The surface this nanobody covers is a helical face of a DUF2630 family protein from Phyllobacteriaceae. Two stretches of the target contribute to it, presenting leucines, isoleucines, a histidine and a tryptophan alongside several acidic side chains and an arginine.

Target sequence: MAYDDQITKRLAAIHSRLDQIAKEEAHPNLLGGEASRRVYDTQRDLLIAETEELLDRWERLRDAHQTPEAN

Starting nanobody (VHH): QVQLQESGGGLVQAGGSLRLSCAASGFDFFLYKMGWYRQAPGKEREFVAAIKPRGGTNYADSVKGRFTISRDNAKNTVYLQMNSLKPEDTAVYYCAAFVLHGGRIGDYWGQGTQVTVSS

Predicted complex (target, then binder):
């Protein structure tokens, strides 16, 4: 219920942020360069890592729903 | 549209090897965990292996040490290397993804590829 909504909303935000990063890299502000690339690489890596965690959480919630109730 | 297409199945002698491939399209493959499941006639579909976007893997006990899952994000493809095959590995093998698409997290499955292991 609330967990599913929160996970879905955060994943959608991650997609939007990754899209924005791609746009900024293709059409950089006036302050492009190596420092900007490292910042984007770091942000992208953190977002990928968070995506893994969110999907692990979603799978646990889904498995609990599909598994017969255990003691 | 999310699409998953398995290939590489066939008939093989016990002790032999096969490599399955799953080509994915319609989603940001690099973000998502991919998996392999299998279903033998008259049985429920069962988990075989999964691989996370950054390479972490998980295997069913029945295939550990014999099967290896891998992925190539540049090709949007996941693989299952199956070694030391046994007759009990005979099944239809399905590629699976758990993807946010259309505002919902959902399960997506390929059509399956038959693996038959003769004794």
């Amino acid at each position: 219920m609330a967990y599913d909504d929160q996970i879905t909303k955060r994943l959608a935000a991650i997609h939007s942020r990754l899209d924005q990063i791609a746009k900024e890299e293709a059409h950089p502000n006036l302050l492009g360069g190596e420092a900007s690339r490292r910042v984007y690489d770091t942000q992208r890596d953190l977002l990928i890592a968070e995506t893994e965690e969110l999907l692990d959480r979603w799978e646990r919630l889904r498995d609990a729903h599909q598994t017969p109730e255990a003691n | 549209q999310v699409q998953l297409q398995e290939s590489g199945g066939g008939l093989v002698q016990a002790g032999g090897s096969l490599r399955l491939s799953c080509a994915a399209s319609g989603f940001d493959f690099f973000l998502y965990k991919m998996g392999w499941y299998r279903q033998a006639p008259g049985k429920e579909r069962e988990f075989v292996a999964a691989i996370k976007p950054r390479g972490g893997t998980n295997y069913a006990d029945s295939v550990k040490g014999r099967f290896t899952i891998s992925r190539d994000n540049a090709k949007n493809t996941v693989y299952l290397q199956m070694n030391s095959l046994k007759p009990e590995d005979t099944a239809v093998y399905y590629c699976a993804a758990f993807v946010l698409h259309g505002g919902r997290i959902g399960d997506y499955w390929g059509q399956g590829t038959q693996v038959t292991v003769s004794s």

All structures and binding outcomes here are computational estimates, and none has been measured. Residues are numbered sequentially along each chain, without an antibody numbering scheme. Every change is in the binder, and each mutant is made from and compared with the current lead, initially the starting nanobody.

For the p.Lys33Tyr mutant, we'd expect binding to be weaker than the current lead's. Lys33, in CDR1, forms a salt bridge with the target's Glu59, which a neutral tyrosine cannot reproduce. Losing that charge pair may be the cause, but the mutant cannot be placed reliably on the target, so its contacts are unknown. Lysine stays.

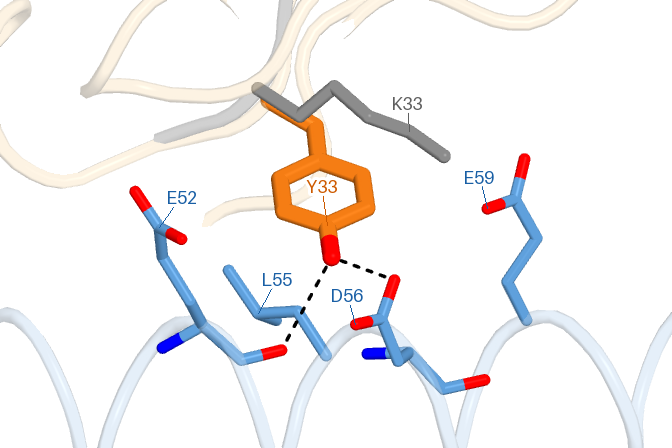
The p.Lys33Tyr change, with the old side chain in gray, the new one in orange, and target residues Glu52, Leu55, Asp56 and Glu59 in blue. Dashes in these pictures mark polar contacts in a single prediction; the description keeps to bonds found in a majority of the models.

So, p.Tyr32Thr versus the current lead: they are predicted to bind about the same. This CDR1 tyrosine hydrogen-bonds to the target's His15 and lies against both His15 and Leu55. The shorter threonine makes no consistent contact, and binder Leu31 also loses target Ile48. The contacts don't explain why this costs so little, and the change is not kept.

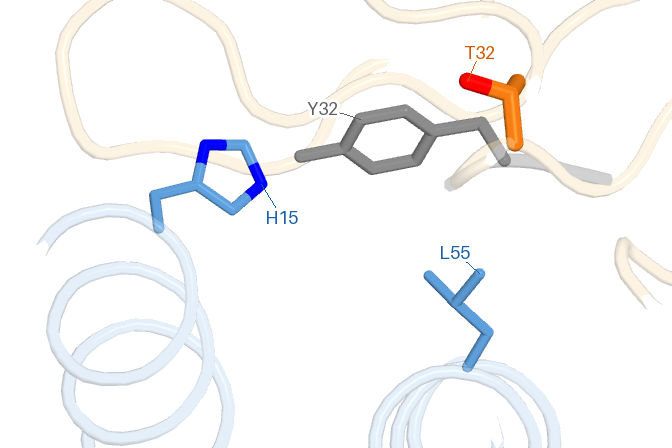
The p.Tyr32Thr change beside target His15 and Leu55.

All told, the p.Ile105Leu mutant is expected to bind much as the lead does. In CDR3, Ile105 rests against the target's Leu11 and Trp58; leucine keeps both and adds Leu55. The two isomers seem to serve this hydrophobic patch about equally well, and isoleucine remains.

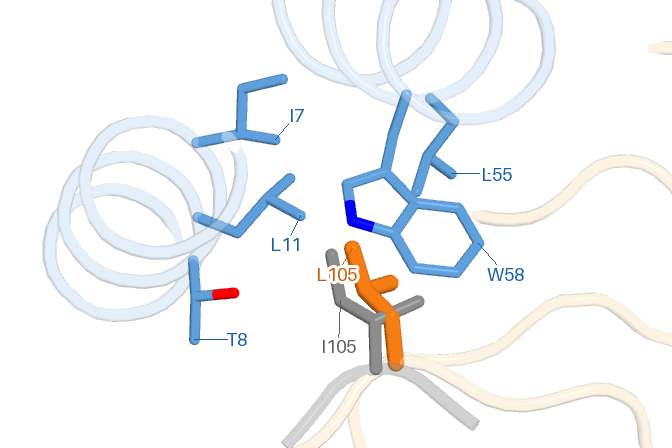
The p.Ile105Leu change with target Leu11, Leu55 and Trp58.

Predicted affinity for the p.Pro53Arg mutant goes down. Pro53, in CDR2, sits against the target's Glu52, so an arginine might look like a natural partner. However, the mutant gives no dependable binding geometry to inspect. Perhaps the loop needs proline's compact shape or its restraint on the backbone, and the lead retains it.

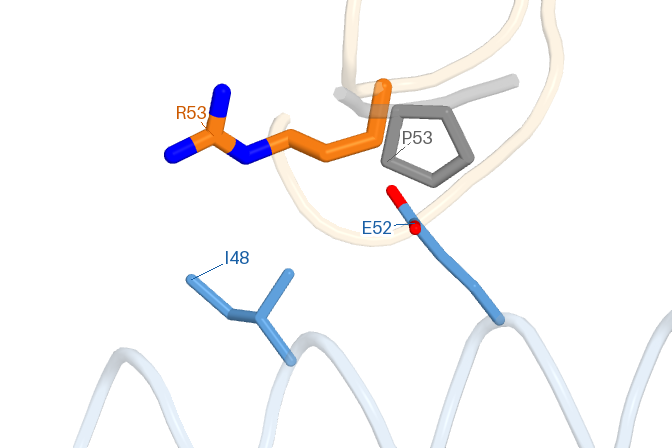
The p.Pro53Arg change near target Ile48 and Glu52.

As modelled, p.Leu31Met leaves the binder neither clearly more nor less potent. Leu31, in CDR1, meets the target's Leu18, Ile48 and Thr51, and methionine exchanges the Ile48 contact for one with His15. A flexible nonpolar chain of similar size appears to be an even trade, so leucine stays.

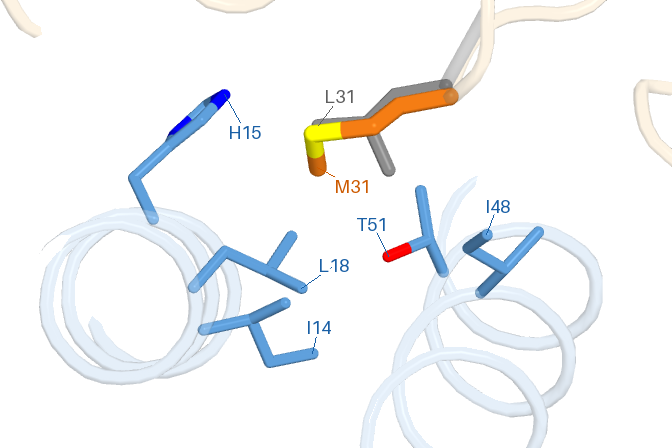
The p.Leu31Met change among target His15, Leu18, Ile48 and Thr51.

For p.Phe30Trp, we'd expect binding on par with the current lead's. Either ring at this CDR1 position covers the target's Leu18 and Ile48, suggesting that the larger one fits but finds little extra to bury. Elsewhere, binder Lys33 gains a salt bridge to target Asp56, while binder Arg54 loses target Ala49. The lead is unchanged.

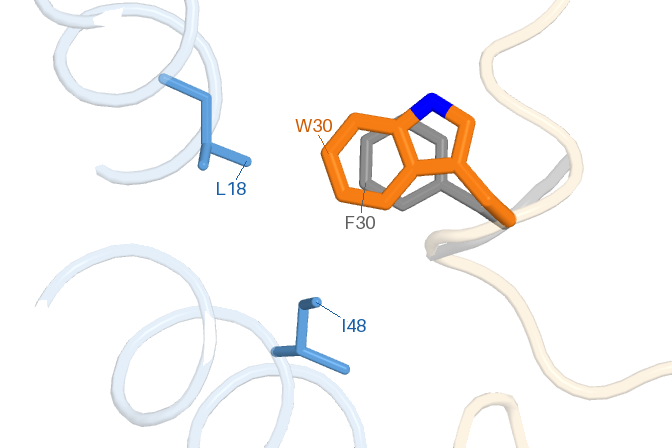
The p.Phe30Trp change with target Leu18 and Ile48.

Set p.Gly103Asn against the current lead, and the two are predicted to bind alike. Gly103, in CDR3, only grazes the target's Thr8, and asparagine does no more. The position is probably too peripheral for an added amide to matter, and it remains glycine.

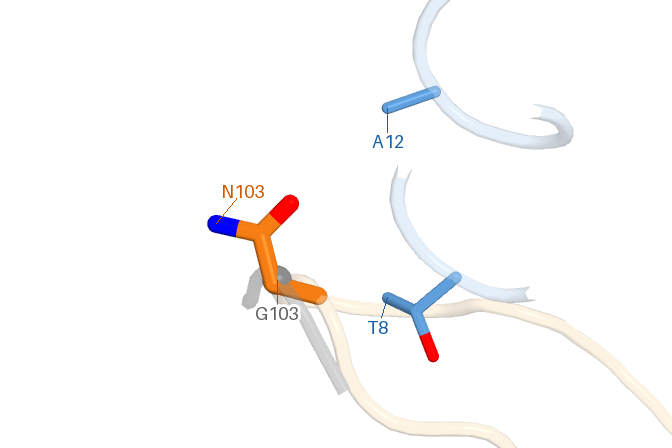
The p.Gly103Asn change near target Thr8 and Ala12.

All told, the p.Leu100Phe mutant is predicted to bind the target more strongly. Leu100, in CDR3, lies across the target's Leu11, Ala12 and His15. Phenylalanine keeps these and extends to Thr8, one helical turn back, so the broad ring plausibly covers this side of the helix more fully. Binder Ile105 also gains target Thr8, while binder Tyr32 loses its packing against target His15. This mutant becomes the current lead.

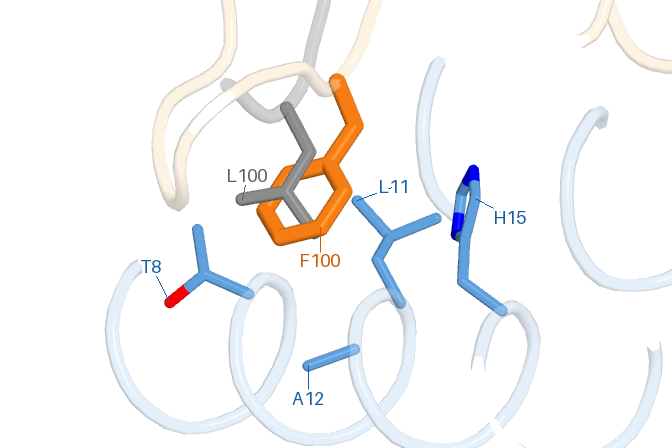
The p.Leu100Phe change with target Thr8, Leu11, Ala12 and His15.

Predicted affinity for p.Phe30Met, made on the Phe100 background, goes down. Methionine gives up the ring's contacts with target Leu18 and Ile48 and lies against Arg44 instead, and binder Phe98 loses target Arg62. Since tryptophan is tolerated here, the patch seems to favor a flat aromatic surface over a flexible chain. Phe30 stays.

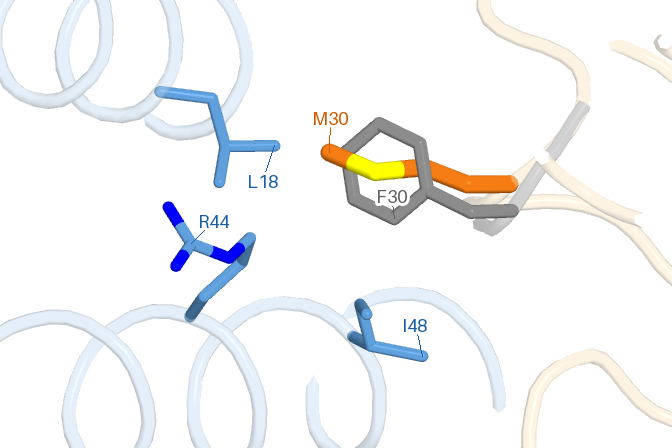
The p.Phe30Met change among target Leu18, Arg44 and Ile48.

The p.Arg54Thr change leaves the binder's computed potency about where it is. In the current lead, Arg54 of CDR2 runs along the target's Ile48 and Ala49 and forms a salt bridge with Glu52. Threonine merely brushes Ile48. Arginine's contacts may only just repay the cost of ordering and desolvating a long charged side chain. Threonine is not adopted.

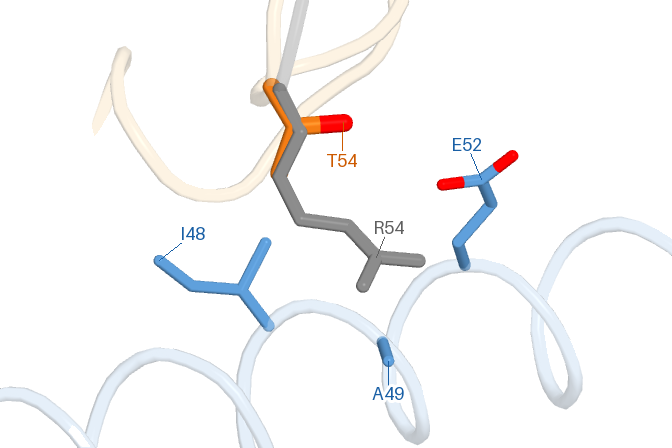
The p.Arg54Thr change beside target Ile48, Ala49 and Glu52.

For the p.Arg54Tyr mutant, we'd expect binding comparable to the current lead's. Tyrosine keeps target Ile48 and gives up Ala49 and the Glu52 salt bridge, instead leaning on Asp45 and hydrogen-bonding to its backbone. Binder Phe98 also loses target Leu55. Gains and losses apparently cancel, and the lead stands.

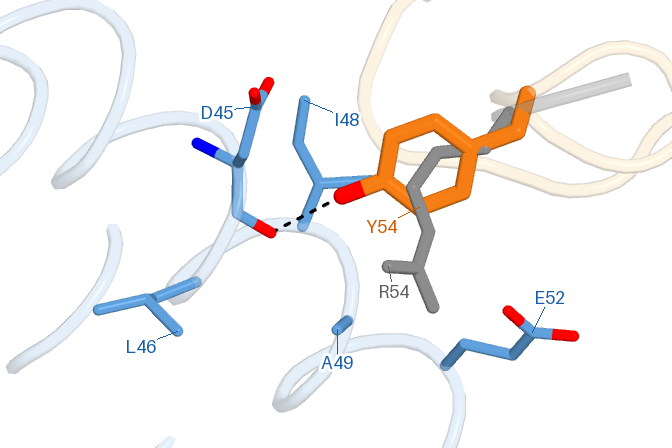
The p.Arg54Tyr change with target Asp45, Ile48, Ala49 and Glu52.

So, p.Leu31Trp versus the current lead: the mutant is predicted to bind more weakly. Leu31 now contacts the target's His15, Leu18 and Ile48, and tryptophan meets the same residues, but binder Arg54 loses its hold on target Ile48. The bulky indole may disturb how neighboring loops fit around that residue. Leucine is retained.

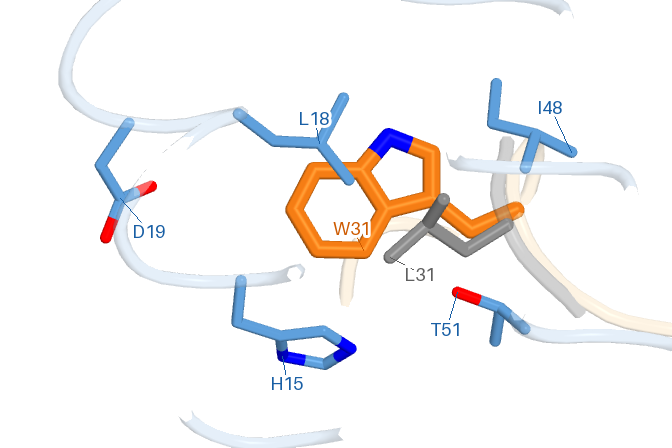
The p.Leu31Trp change among target His15, Leu18, Ile48 and Thr51.

Overall, the p.Pro53His mutant is expected to bind the target more weakly. Proline nestles against target Ile48 and Glu52. Histidine keeps Ile48 and swaps the Glu52 packing for a backbone hydrogen bond, while binder Arg54 loses Ile48. As with arginine here, a larger residue lacking proline's constraint seems to suit CDR2 poorly, so Pro53 stays.

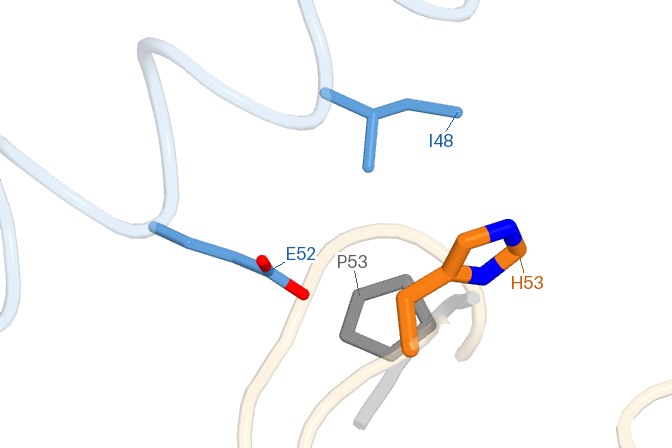
The p.Pro53His change beside target Ile48 and Glu52.

Predicted affinity for p.Asp107Asn stays about the same. Asp107, in CDR3, forms a salt bridge with the target's Arg62. The neutral amide makes only glancing contact there, and binder Phe98 loses Arg62 as well. This charge pair probably contributes little net energy, as is common where water competes for both partners. The lead keeps aspartate.

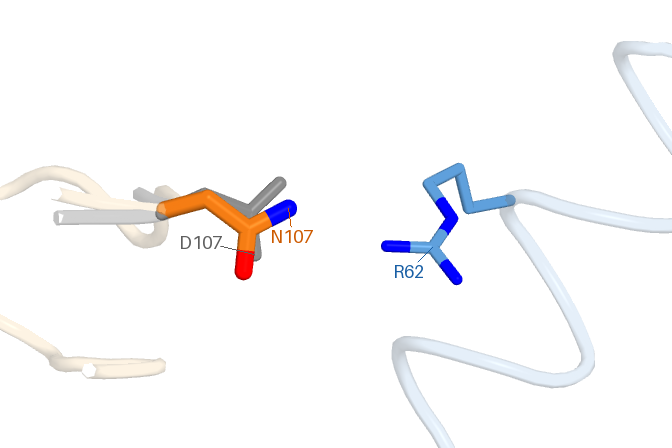
The p.Asp107Asn change next to target Arg62.

The p.Leu31Asn change is predicted to render the binder less potent. Where leucine fits against target His15, Leu18 and Ile48, asparagine only skims the latter two, and binder Arg54 again loses Ile48. Together with the methionine and tryptophan results, this suggests a site for a medium-sized nonpolar side chain. Leu31 remains.

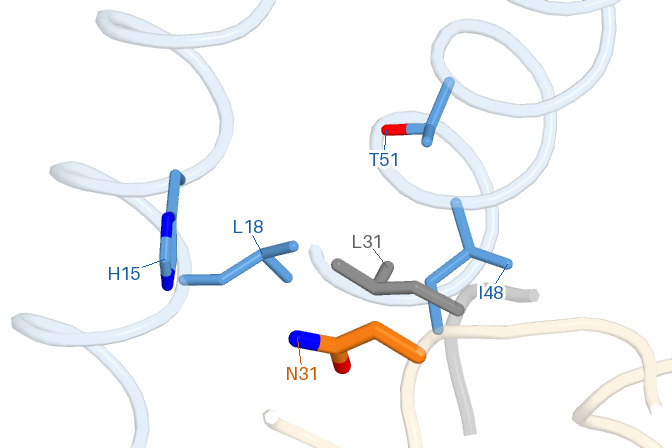
The p.Leu31Asn change with target His15, Leu18, Ile48 and Thr51.

For p.Phe100Asn, we'd expect weaker binding than the current lead's. Of the ring's target partners, Thr8, Leu11, Ala12 and His15, asparagine retains only Leu11. Binder Asp28 gains a hydrogen bond to target His15, and binder Phe98 loses target Arg62. With both leucine and asparagine trailing phenylalanine, broad nonpolar coverage looks important here, and Phe100 stays.

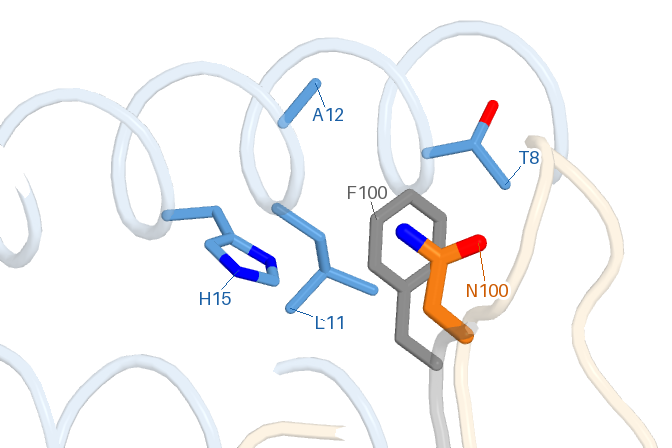
The p.Phe100Asn change beside target Thr8, Leu11, Ala12 and His15.

Set p.Arg54Phe against the current lead, and the mutant is predicted to bind tighter. Phenylalanine gives up the salt bridge to target Glu52, keeps Ile48 and Ala49, and adds Asp45, although binder Phe98 loses target Leu55. The ring may bury this patch without the cost of desolvating a charge. Threonine and tyrosine both miss Ala49, the former perhaps too short and the latter perhaps redirected by its hydroxyl. Phe54 joins Phe100 in the current lead.

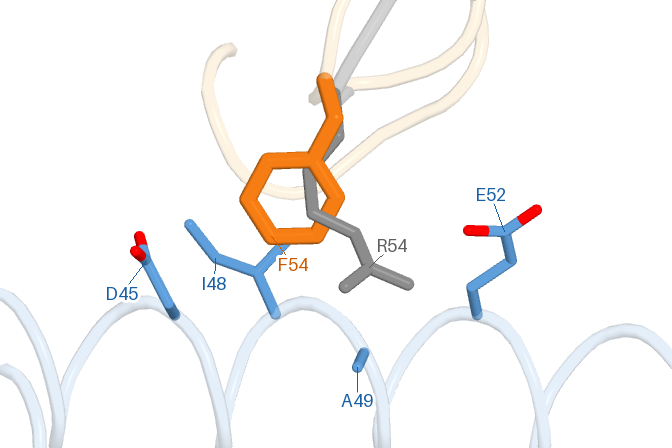
The p.Arg54Phe change with target Asp45, Ile48, Ala49 and Glu52.

All told, the p.Phe98Leu mutant is expected to bind more strongly. In the lead, Phe98 of CDR3 lies against the target's Trp58, Glu59 and Arg62. Leucine keeps the first two and trades Arg62 for Leu55. A smaller aliphatic side chain may settle more comfortably beside the target's tryptophan than a rigid ring does. Leu98 is carried forward.

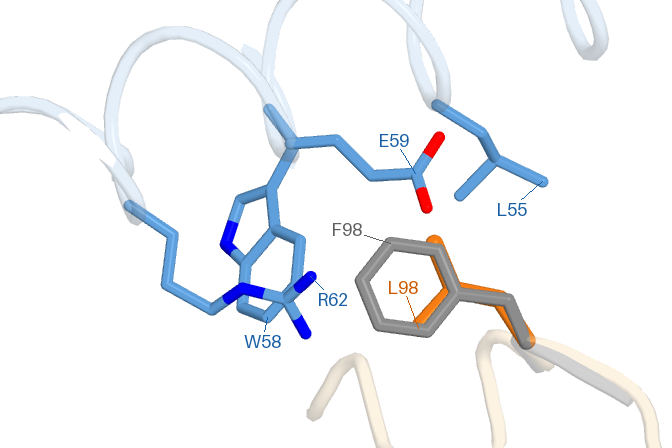
The p.Phe98Leu change among target Leu55, Trp58, Glu59 and Arg62.

Predicted affinity for p.Leu98Ile is essentially unchanged. Isoleucine holds on to target Trp58 and Glu59 but loses Leu55. That suggests leucine's advantage over phenylalanine owes more to size or aliphatic character than to the Leu55 contact itself. Leucine stays.

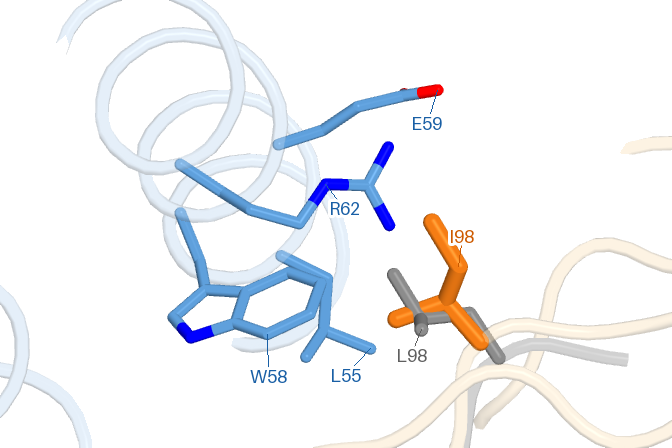
The p.Leu98Ile change with target Leu55, Trp58, Glu59 and Arg62.

The top-ranked design in the series is p.Arg54Phe/p.Phe98Leu/p.Leu100Phe. It is predicted to bind far better than the starting nanobody, and its interface is modelled with confidence.

Final sequence: QVQLQESGGGLVQAGGSLRLSCAASGFDFFLYKMGWYRQAPGKEREFVAAIKPFGGTNYADSVKGRFTISRDNAKNTVYLQMNSLKPEDTAVYYCAALVFHGGRIGDYWGQGTQVTVSS

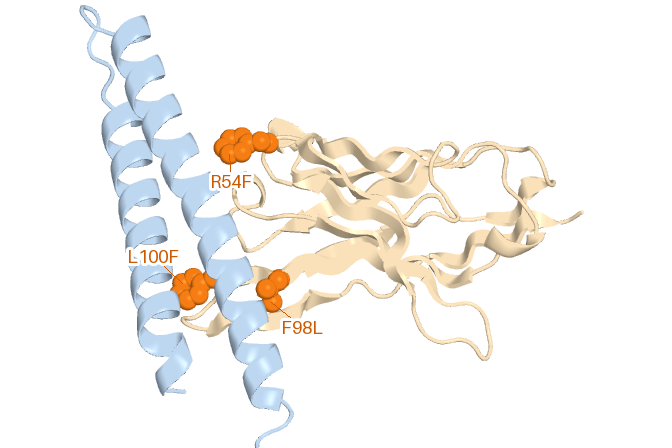
The whole final complex, with the target in pale blue, the binder in pale orange, and the side chains of binder Phe54, Leu98 and Phe100 as orange spheres.

What the predictions favor against this target is nonpolar coverage of its helices, with each side chain sized to its site. In CDR3, that means phenylalanine at 100 across the target's Thr8, Leu11, Ala12 and His15, and leucine or isoleucine at both 98 and 105, beside target Trp58. In CDR1, it means an aromatic ring at 30 and leucine or methionine at 31, around target Leu18 and Ile48. In CDR2, it means proline at 53 and phenylalanine at 54, the latter over target Asp45, Ile48 and Ala49.

Polar contacts appear to matter less, since those of binder Tyr32, Arg54 and Asp107 can each be lost with little predicted effect. Lys33 calls for caution: tyrosine there fares worse, even though the lysine's salt bridge is not among the final design's contacts. The predictions also argue against asparagine at binder positions 31 or 100, tryptophan at 31, methionine at 30, and large replacements for Pro53.